# Varying a minibinder against plastocyanin, one side chain at a time

The target was plastocyanin from Rhodobacterales.

Target sequence: MFTRRNLLKTALMLPALSFLRPSAAEAAEHKVRMQSMRFSPVTLTIKAGDSVVFENRGPMEHTATAKDKSWDTGNLRKGKSATITFPNKGTFKYDCRWHSAMQGTIIVE

Starting minibinder sequence: PKELIELLQKEWEEFKKNPNDKRAQRRLFRRLRRIFRRYPKYRREFRRFERELRREARRAERRGENRDEELFEDVKEFMMSMTEMIEKDQ

The predicted pose of the binder on its target:
């Protein structure tokens, strides 16, 4: 007496979708505040691919401008922000175009 | 000019003596308005600064917050910014 059994085949779909995309959660967003004629923090360490939001909290207009001129937030009035993305490792010194006493450093690892 | 820097330094030193006194705060801005009428090149920045401070004062009043410490830091920032701007123009 031969009984053939049909095996139910269940396809597992979930792992294949997980392999299709690198995790975007690895890129982070950091903040630098501009107030009291300072960047806070003065030195910020981030990972390659991360971004930095420069926010002006003070009453005077400011920029965050790379000393090598490779990037610039433009002029930011109180309450305005600009985002800069740092794709490459390195040390990036910057200042305010209007206030040479305002100095900062982004370290990208 | 150097005279404007000296006038601003004088007003800053006087303000530092009583920065939380509302009469001293009002006197500071009255004197600054008089000073900057004589220096129209820099008056635009002063007017912008005043507008930002009025906005912050209205915001603080609605929230019942005291802004005296922030006002001190804001005036300090203004004085430093103006001094640097004036020095660069010379």

Every target–binder structure here was modeled, and every binding outcome was predicted from those models rather than measured.

## Trial 1: E77L

Replacing Glu77 in the binder's fourth helix with leucine had a negative predicted effect. The glutamate had hydrogen-bonded to the target's His62 and the backbone of Ser36, while resting against Ser36, Met37, Pro59 and Met60. A leucine side chain cannot form those bonds, which was a plausible cause, but the variant could not be placed reliably on the target. The starting design remained the current lead.

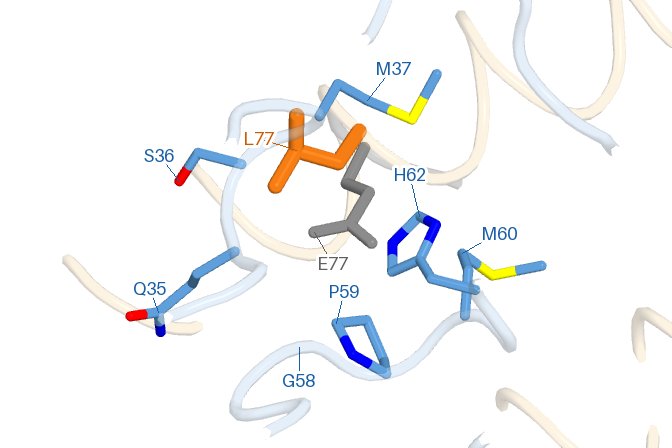
E77L overlaid on the earlier design's pose, with the old side chain in gray, the new one in orange and target residues, including Ser36 and His62, in blue. Each close-up shows one of several predicted models, with close polar atoms joined by dashes; the discussion ignores those that don't recur across predictions.

## Trial 2: E52L

The predicted effect of E52L, in helix 3, was strongly positive. Glu52 had formed a salt bridge with the target's Arg77 and leaned on Lys78. Leucine gave up the bridge, kept the Lys78 contact and also reached Pro59. Elsewhere, the binder's Arg55 no longer sat near the like-charged Arg77, and its Glu77 gained a contact with Gly58 and a hydrogen bond to the Met60 backbone.

Covering the nonpolar proline ring was probably worth more than a surface salt bridge, for which water competes. This variant became the current lead.

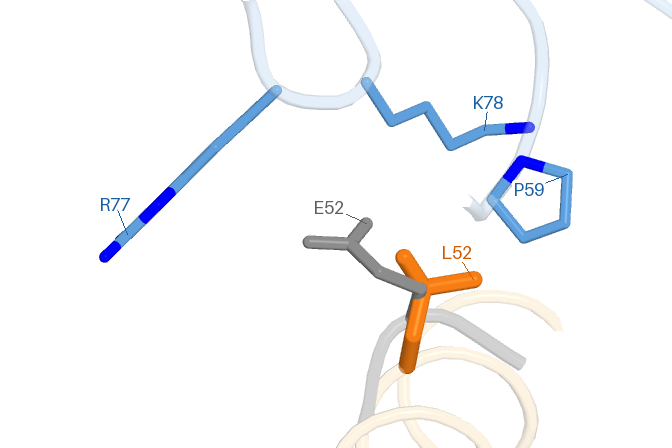
E52L beside the target's Pro59, Arg77 and Lys78.

## Trial 3: E45Y

E45Y, also in helix 3, was neutral in the prediction. Glu45 lay against the target's Met60 in the current lead, whereas tyrosine found no lasting partner. That contact therefore seemed to contribute little, and the mutation was not kept.

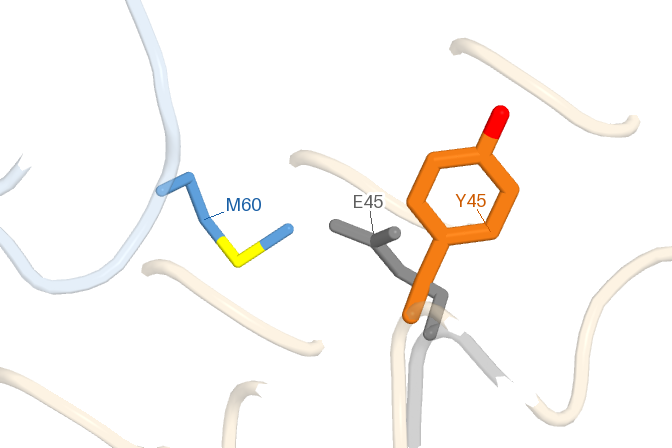
E45Y shown with the target's Met60.

## Trial 4: E77D

Shortening the binder's Glu77 to aspartate had a strongly negative predicted effect. Aspartate still bonded to the target's Ser36 backbone and touched Pro59, but it lost the hydrogen bonds to His62 and the Met60 backbone, along with the rest of its packing. The binder's Ser81 also let go of the target's His99, and new salt bridges elsewhere did not compensate. Since the charge was unchanged, the result suggested that glutamate's reach mattered. Glu77 stayed.

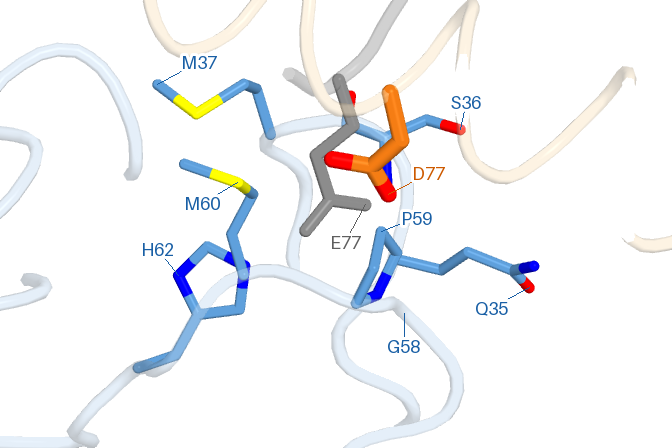
E77D among target residues including Ser36, Pro59, Met60 and His62.

## Trial 5: P19R

Exchanging Pro19, in a binder loop, for arginine left predicted binding about the same. Neither residue made a consistent contact with the target, which likely explained why such different chemistry mattered so little. The current lead was unchanged.

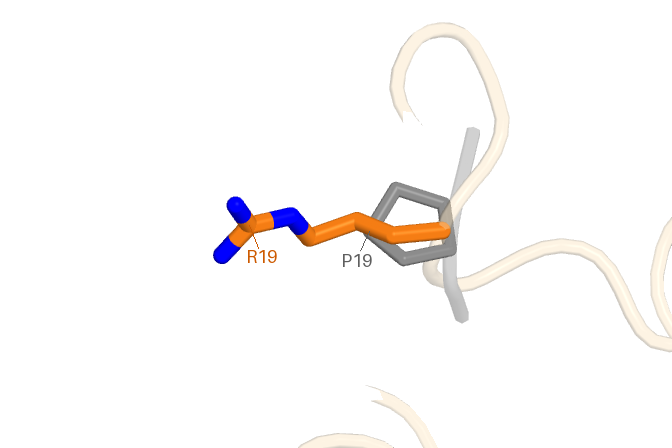
P19R, with no target residue near enough to be drawn.

## Trial 6: F78I

For F78I, in helix 4, the prediction was strongly negative. Phe78 had rested on the target's Met60, and aromatic rings often pair well with methionine's polarizable sulfur. The smaller, branched isoleucine may have been unable to supply that surface, though the modeled complex was too uncertain to show its contacts. The mutation was dropped.

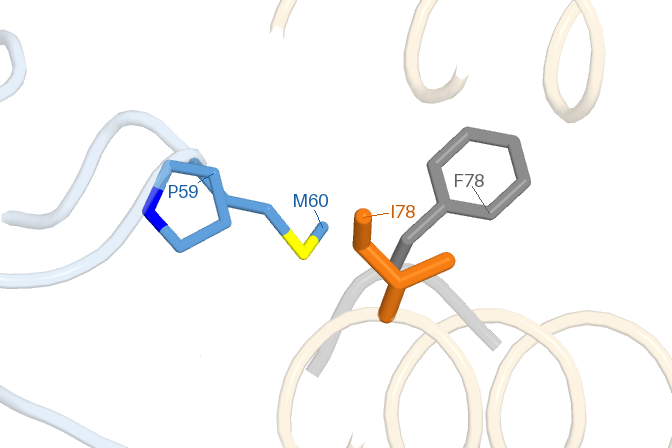
F78I with the target's Pro59 and Met60.

## Trial 7: E84D

Trimming Glu84 in helix 4 to aspartate had a positive predicted effect. Like glutamate, aspartate lay against the target's His99 and hydrogen-bonded to the backbone of Ser100 and Ala101. It lost the bond to the Ser100 side chain but picked up a contact with Met37. The binder's Arg48 also gained a salt bridge with the target's Glu61, although Glu77 shed some packing.

A carboxylate suits backbone NH groups, and the shorter side chain may have presented it with less flexibility. The current lead now carried E52L+E84D.

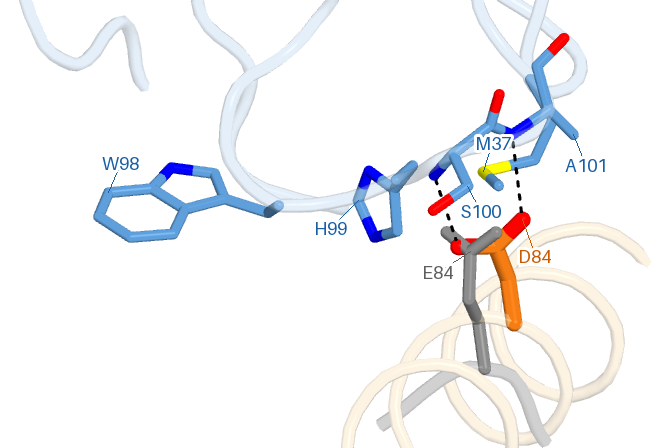
E84D next to the target's Met37, His99, Ser100 and Ala101.

## Trial 8: S81Y

S81Y, in helix 4, produced a large negative shift in predicted binding. Ser81 had fitted against the target's Met60 and His99 and hydrogen-bonded to the histidine. Tyrosine touched the same residues without that bond. The binder's Asp84 also lost Met37, and its Arg48 lost the bridge to Glu61. Despite some new contacts elsewhere, the ring seemed too bulky for this spot, and serine was retained.

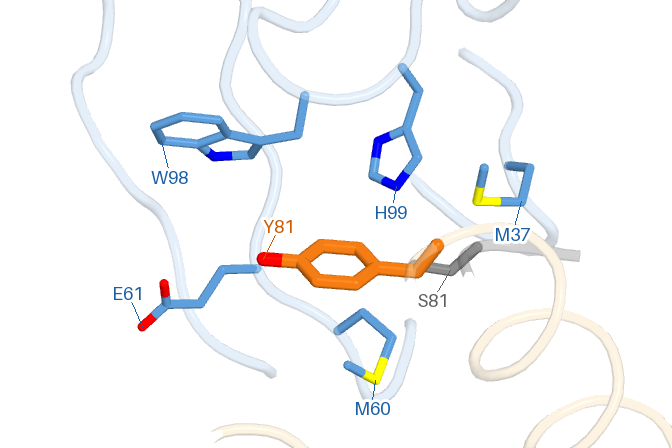
S81Y with target residues including Met37, Met60 and His99.

## Trial 9: F78I

F78I was tried again, now on the E52L+E84D background, and its predicted effect was strongly negative. Isoleucine contacted the target's Pro59 instead of Met60. The binder's Phe49 took up a contact with Met60, while Glu45 lost its own. This reshuffling apparently could not replace an aromatic ring at position 78, so the current lead stood.

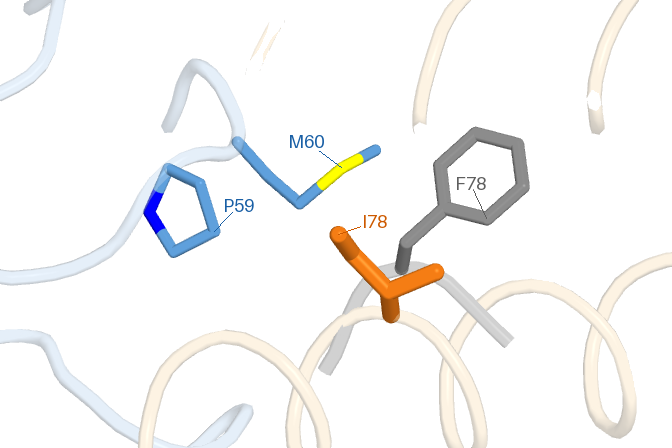
F78I alongside Pro59 and Met60 of the target.

## Trial 10: K88T

Changing Lys88, near the end of helix 4, to threonine was strongly negative for predicted binding. Lysine had donated a hydrogen bond to the backbone of the target's Arg97, whereas threonine bonded to Ser100. Farther back along the helix, Glu77 lost its contact with Met60 and its bond to His62. The long lysine may have helped keep the whole helix seated, and it was kept.

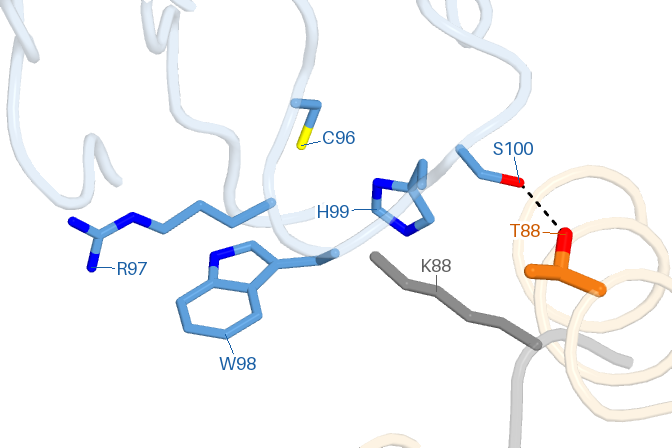
K88T beside the target loop running from Cys96 to Ser100.

## Trial 11: D84V

With valine in place of the binder's Asp84, the predicted effect was strongly negative. Aspartate had touched the target's Met37 and His99 and bonded to the backbone of Ser100 and Ala101, but valine held on to none of them. Both acidic residues tried here had engaged that backbone, which suggested that the site called for a hydrogen bond acceptor. Asp84 stayed.

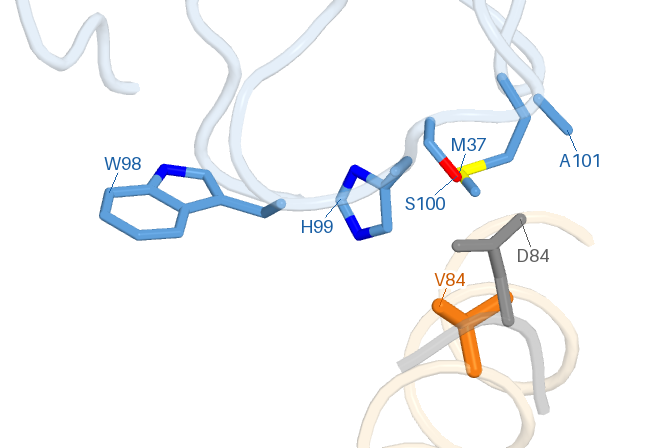
D84V with the target's Met37, His99, Ser100 and Ala101.

## Trial 12: L52R

L52R, in helix 3, had a large negative predicted effect. Arginine touched the target's Pro59 and Lys78 just as leucine had, though the binder's Glu45 and Glu77 both lost contact with Met60. The local contacts did not explain the size of the drop, but a positive charge near the target's Arg77 and Lys78 may have been unfavorable. The current lead kept its leucine.

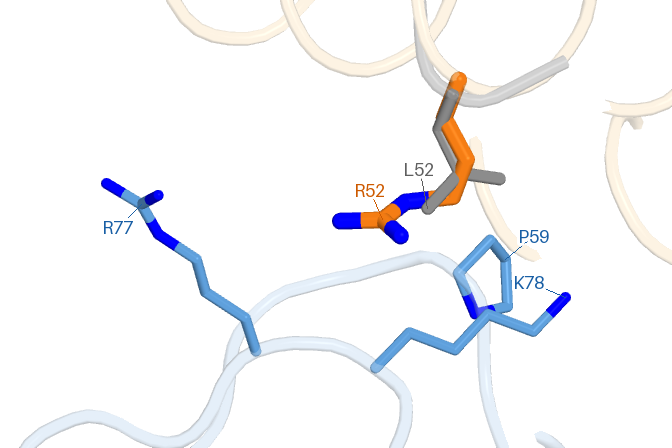
L52R near the target's Pro59, Arg77 and Lys78.

## Trial 13: E77T

Threonine at the binder's position 77 gave a strongly negative prediction and was not adopted. No dependable binding arrangement emerged, so its contacts could not be read. Threonine can form hydrogen bonds, but it was probably too short to span the target's Ser36 and His62 as glutamate had. Together with the leucine and aspartate results, this pointed to a need for both length and a polar tip.

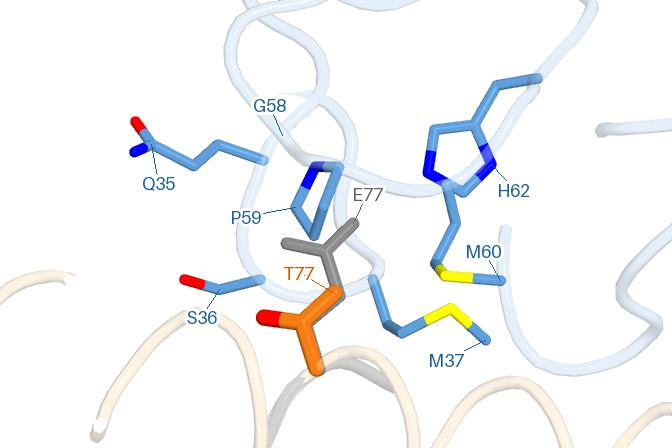
E77T overlaid on the earlier design's pose, with target residues including Ser36, Met60 and His62.

## Trial 14: L52M

The predicted effect of swapping the binder's Leu52 for methionine was negative. Methionine kept the contact with the target's Pro59 but not with Lys78, and the binder's Arg48 stopped packing against Glu61. Staying nonpolar cost less than switching to arginine had, but leucine's compact, branched shape seemed the closer fit. The mutation was set aside.

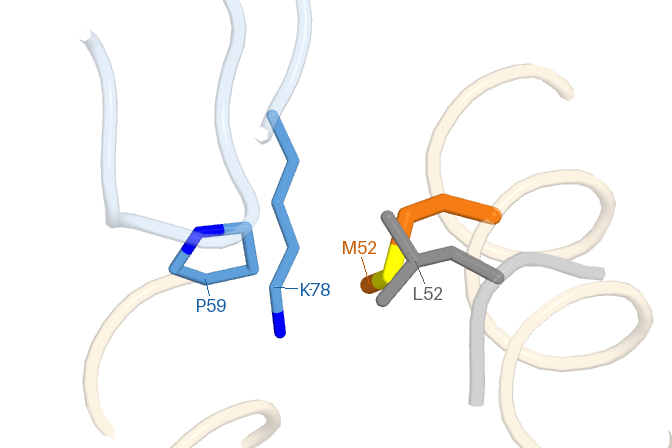
L52M with the target's Pro59 and Lys78.

## Trial 15: D74L

D74L, in helix 4, came out strongly negative in the prediction. Asp74 had sat against the target's Pro59, and the leucine variant could not be positioned with any certainty. Leucine is normally a reasonable neighbor for proline, so that contact alone did not account for the result. Asp74 remained in the current lead.

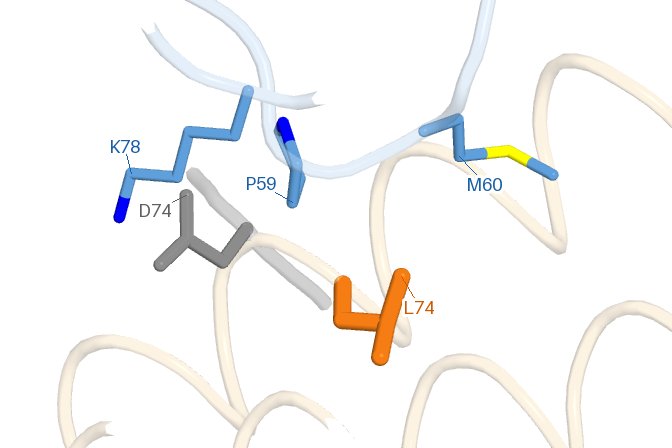
D74L shown with the target's Pro59, Met60 and Lys78.

## Trial 16: M85N

Mutating Met85 in helix 4 to asparagine had a strongly negative predicted effect. Methionine had lain against the target's His99, whereas asparagine only grazed Trp98 and His99. The salt bridge from the binder's Arg48 to Glu61 also disappeared. A short polar side chain probably could not cover the histidine ring as a long nonpolar one did, and Met85 was retained.

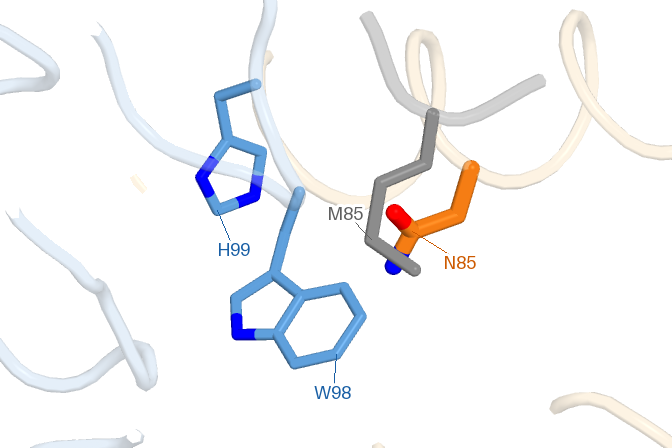
M85N beside the target's Trp98 and His99.

## Trial 17: F78V

For valine in place of the binder's Phe78, the predicted effect was large and negative. Valine made only glancing contact with the target's Pro59 and Met60. The binder's Phe49 and Leu52 both gained contacts with Met60 without making up the loss. As with isoleucine, a smaller aliphatic side chain appeared to be a poor substitute for the ring, and the mutation was not kept.

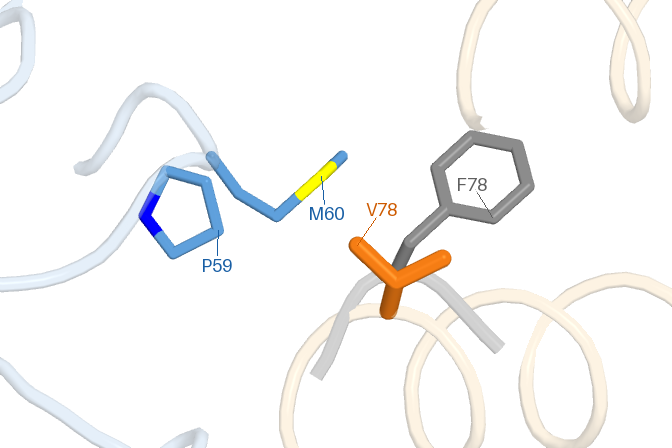
F78V next to the target's Pro59 and Met60.

## The resulting design

The best design overall was E52L+E84D. Its predicted binding was far better than that of the starting design, and its interface was modeled with confidence.

Final sequence: PKELIELLQKEWEEFKKNPNDKRAQRRLFRRLRRIFRRYPKYRREFRRFERLLRREARRAERRGENRDEELFEDVKEFMMSMTDMIEKDQ

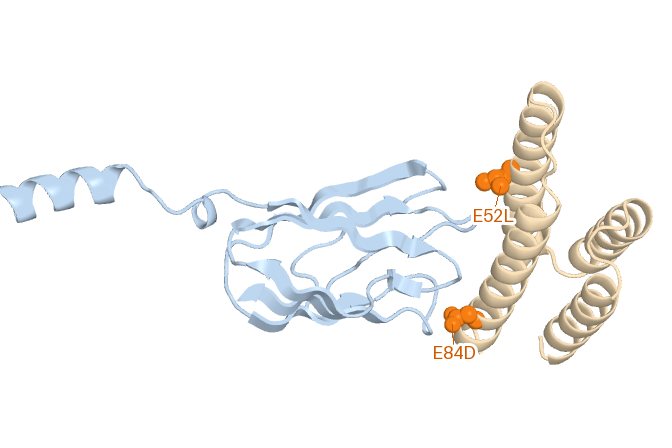
The whole final complex, with the target in pale blue, the binder in pale orange and the E52L+E84D side chains as orange spheres.

## What this target wants from a binder

The predictions favored a binder that laid helix 4 across the target loops around Met37, Met60 and His99, with helix 3 supporting it near Pro59 and Lys78. For packing, they preferred leucine at binder position 52 against Pro59 and Lys78, an aromatic phenylalanine at 78 against Met60, and methionine at 85 against His99.

The favored polar side chains were those whose length suited their partners, often the target's backbone. The binder's Glu77 spanned the Ser36 backbone and His62, its small Ser81 bonded to His99, Asp84 met the backbone of Ser100 and Ala101, and Lys88 reached that of Arg97. Aspartate was also preferred to leucine at 74, for unclear reasons, while positions 19 and 45 each tolerated the one mutation tried.

The models argued against a charged residue at binder position 52, bulk at 81, smaller aliphatic residues at 78, nonpolar replacements for the acids at 74, 77 and 84, and shorter side chains at 77, 85 and 88. Even a conservative mutation depended on its site: the same change from glutamate to aspartate improved predicted binding at 84 and greatly weakened it at 77.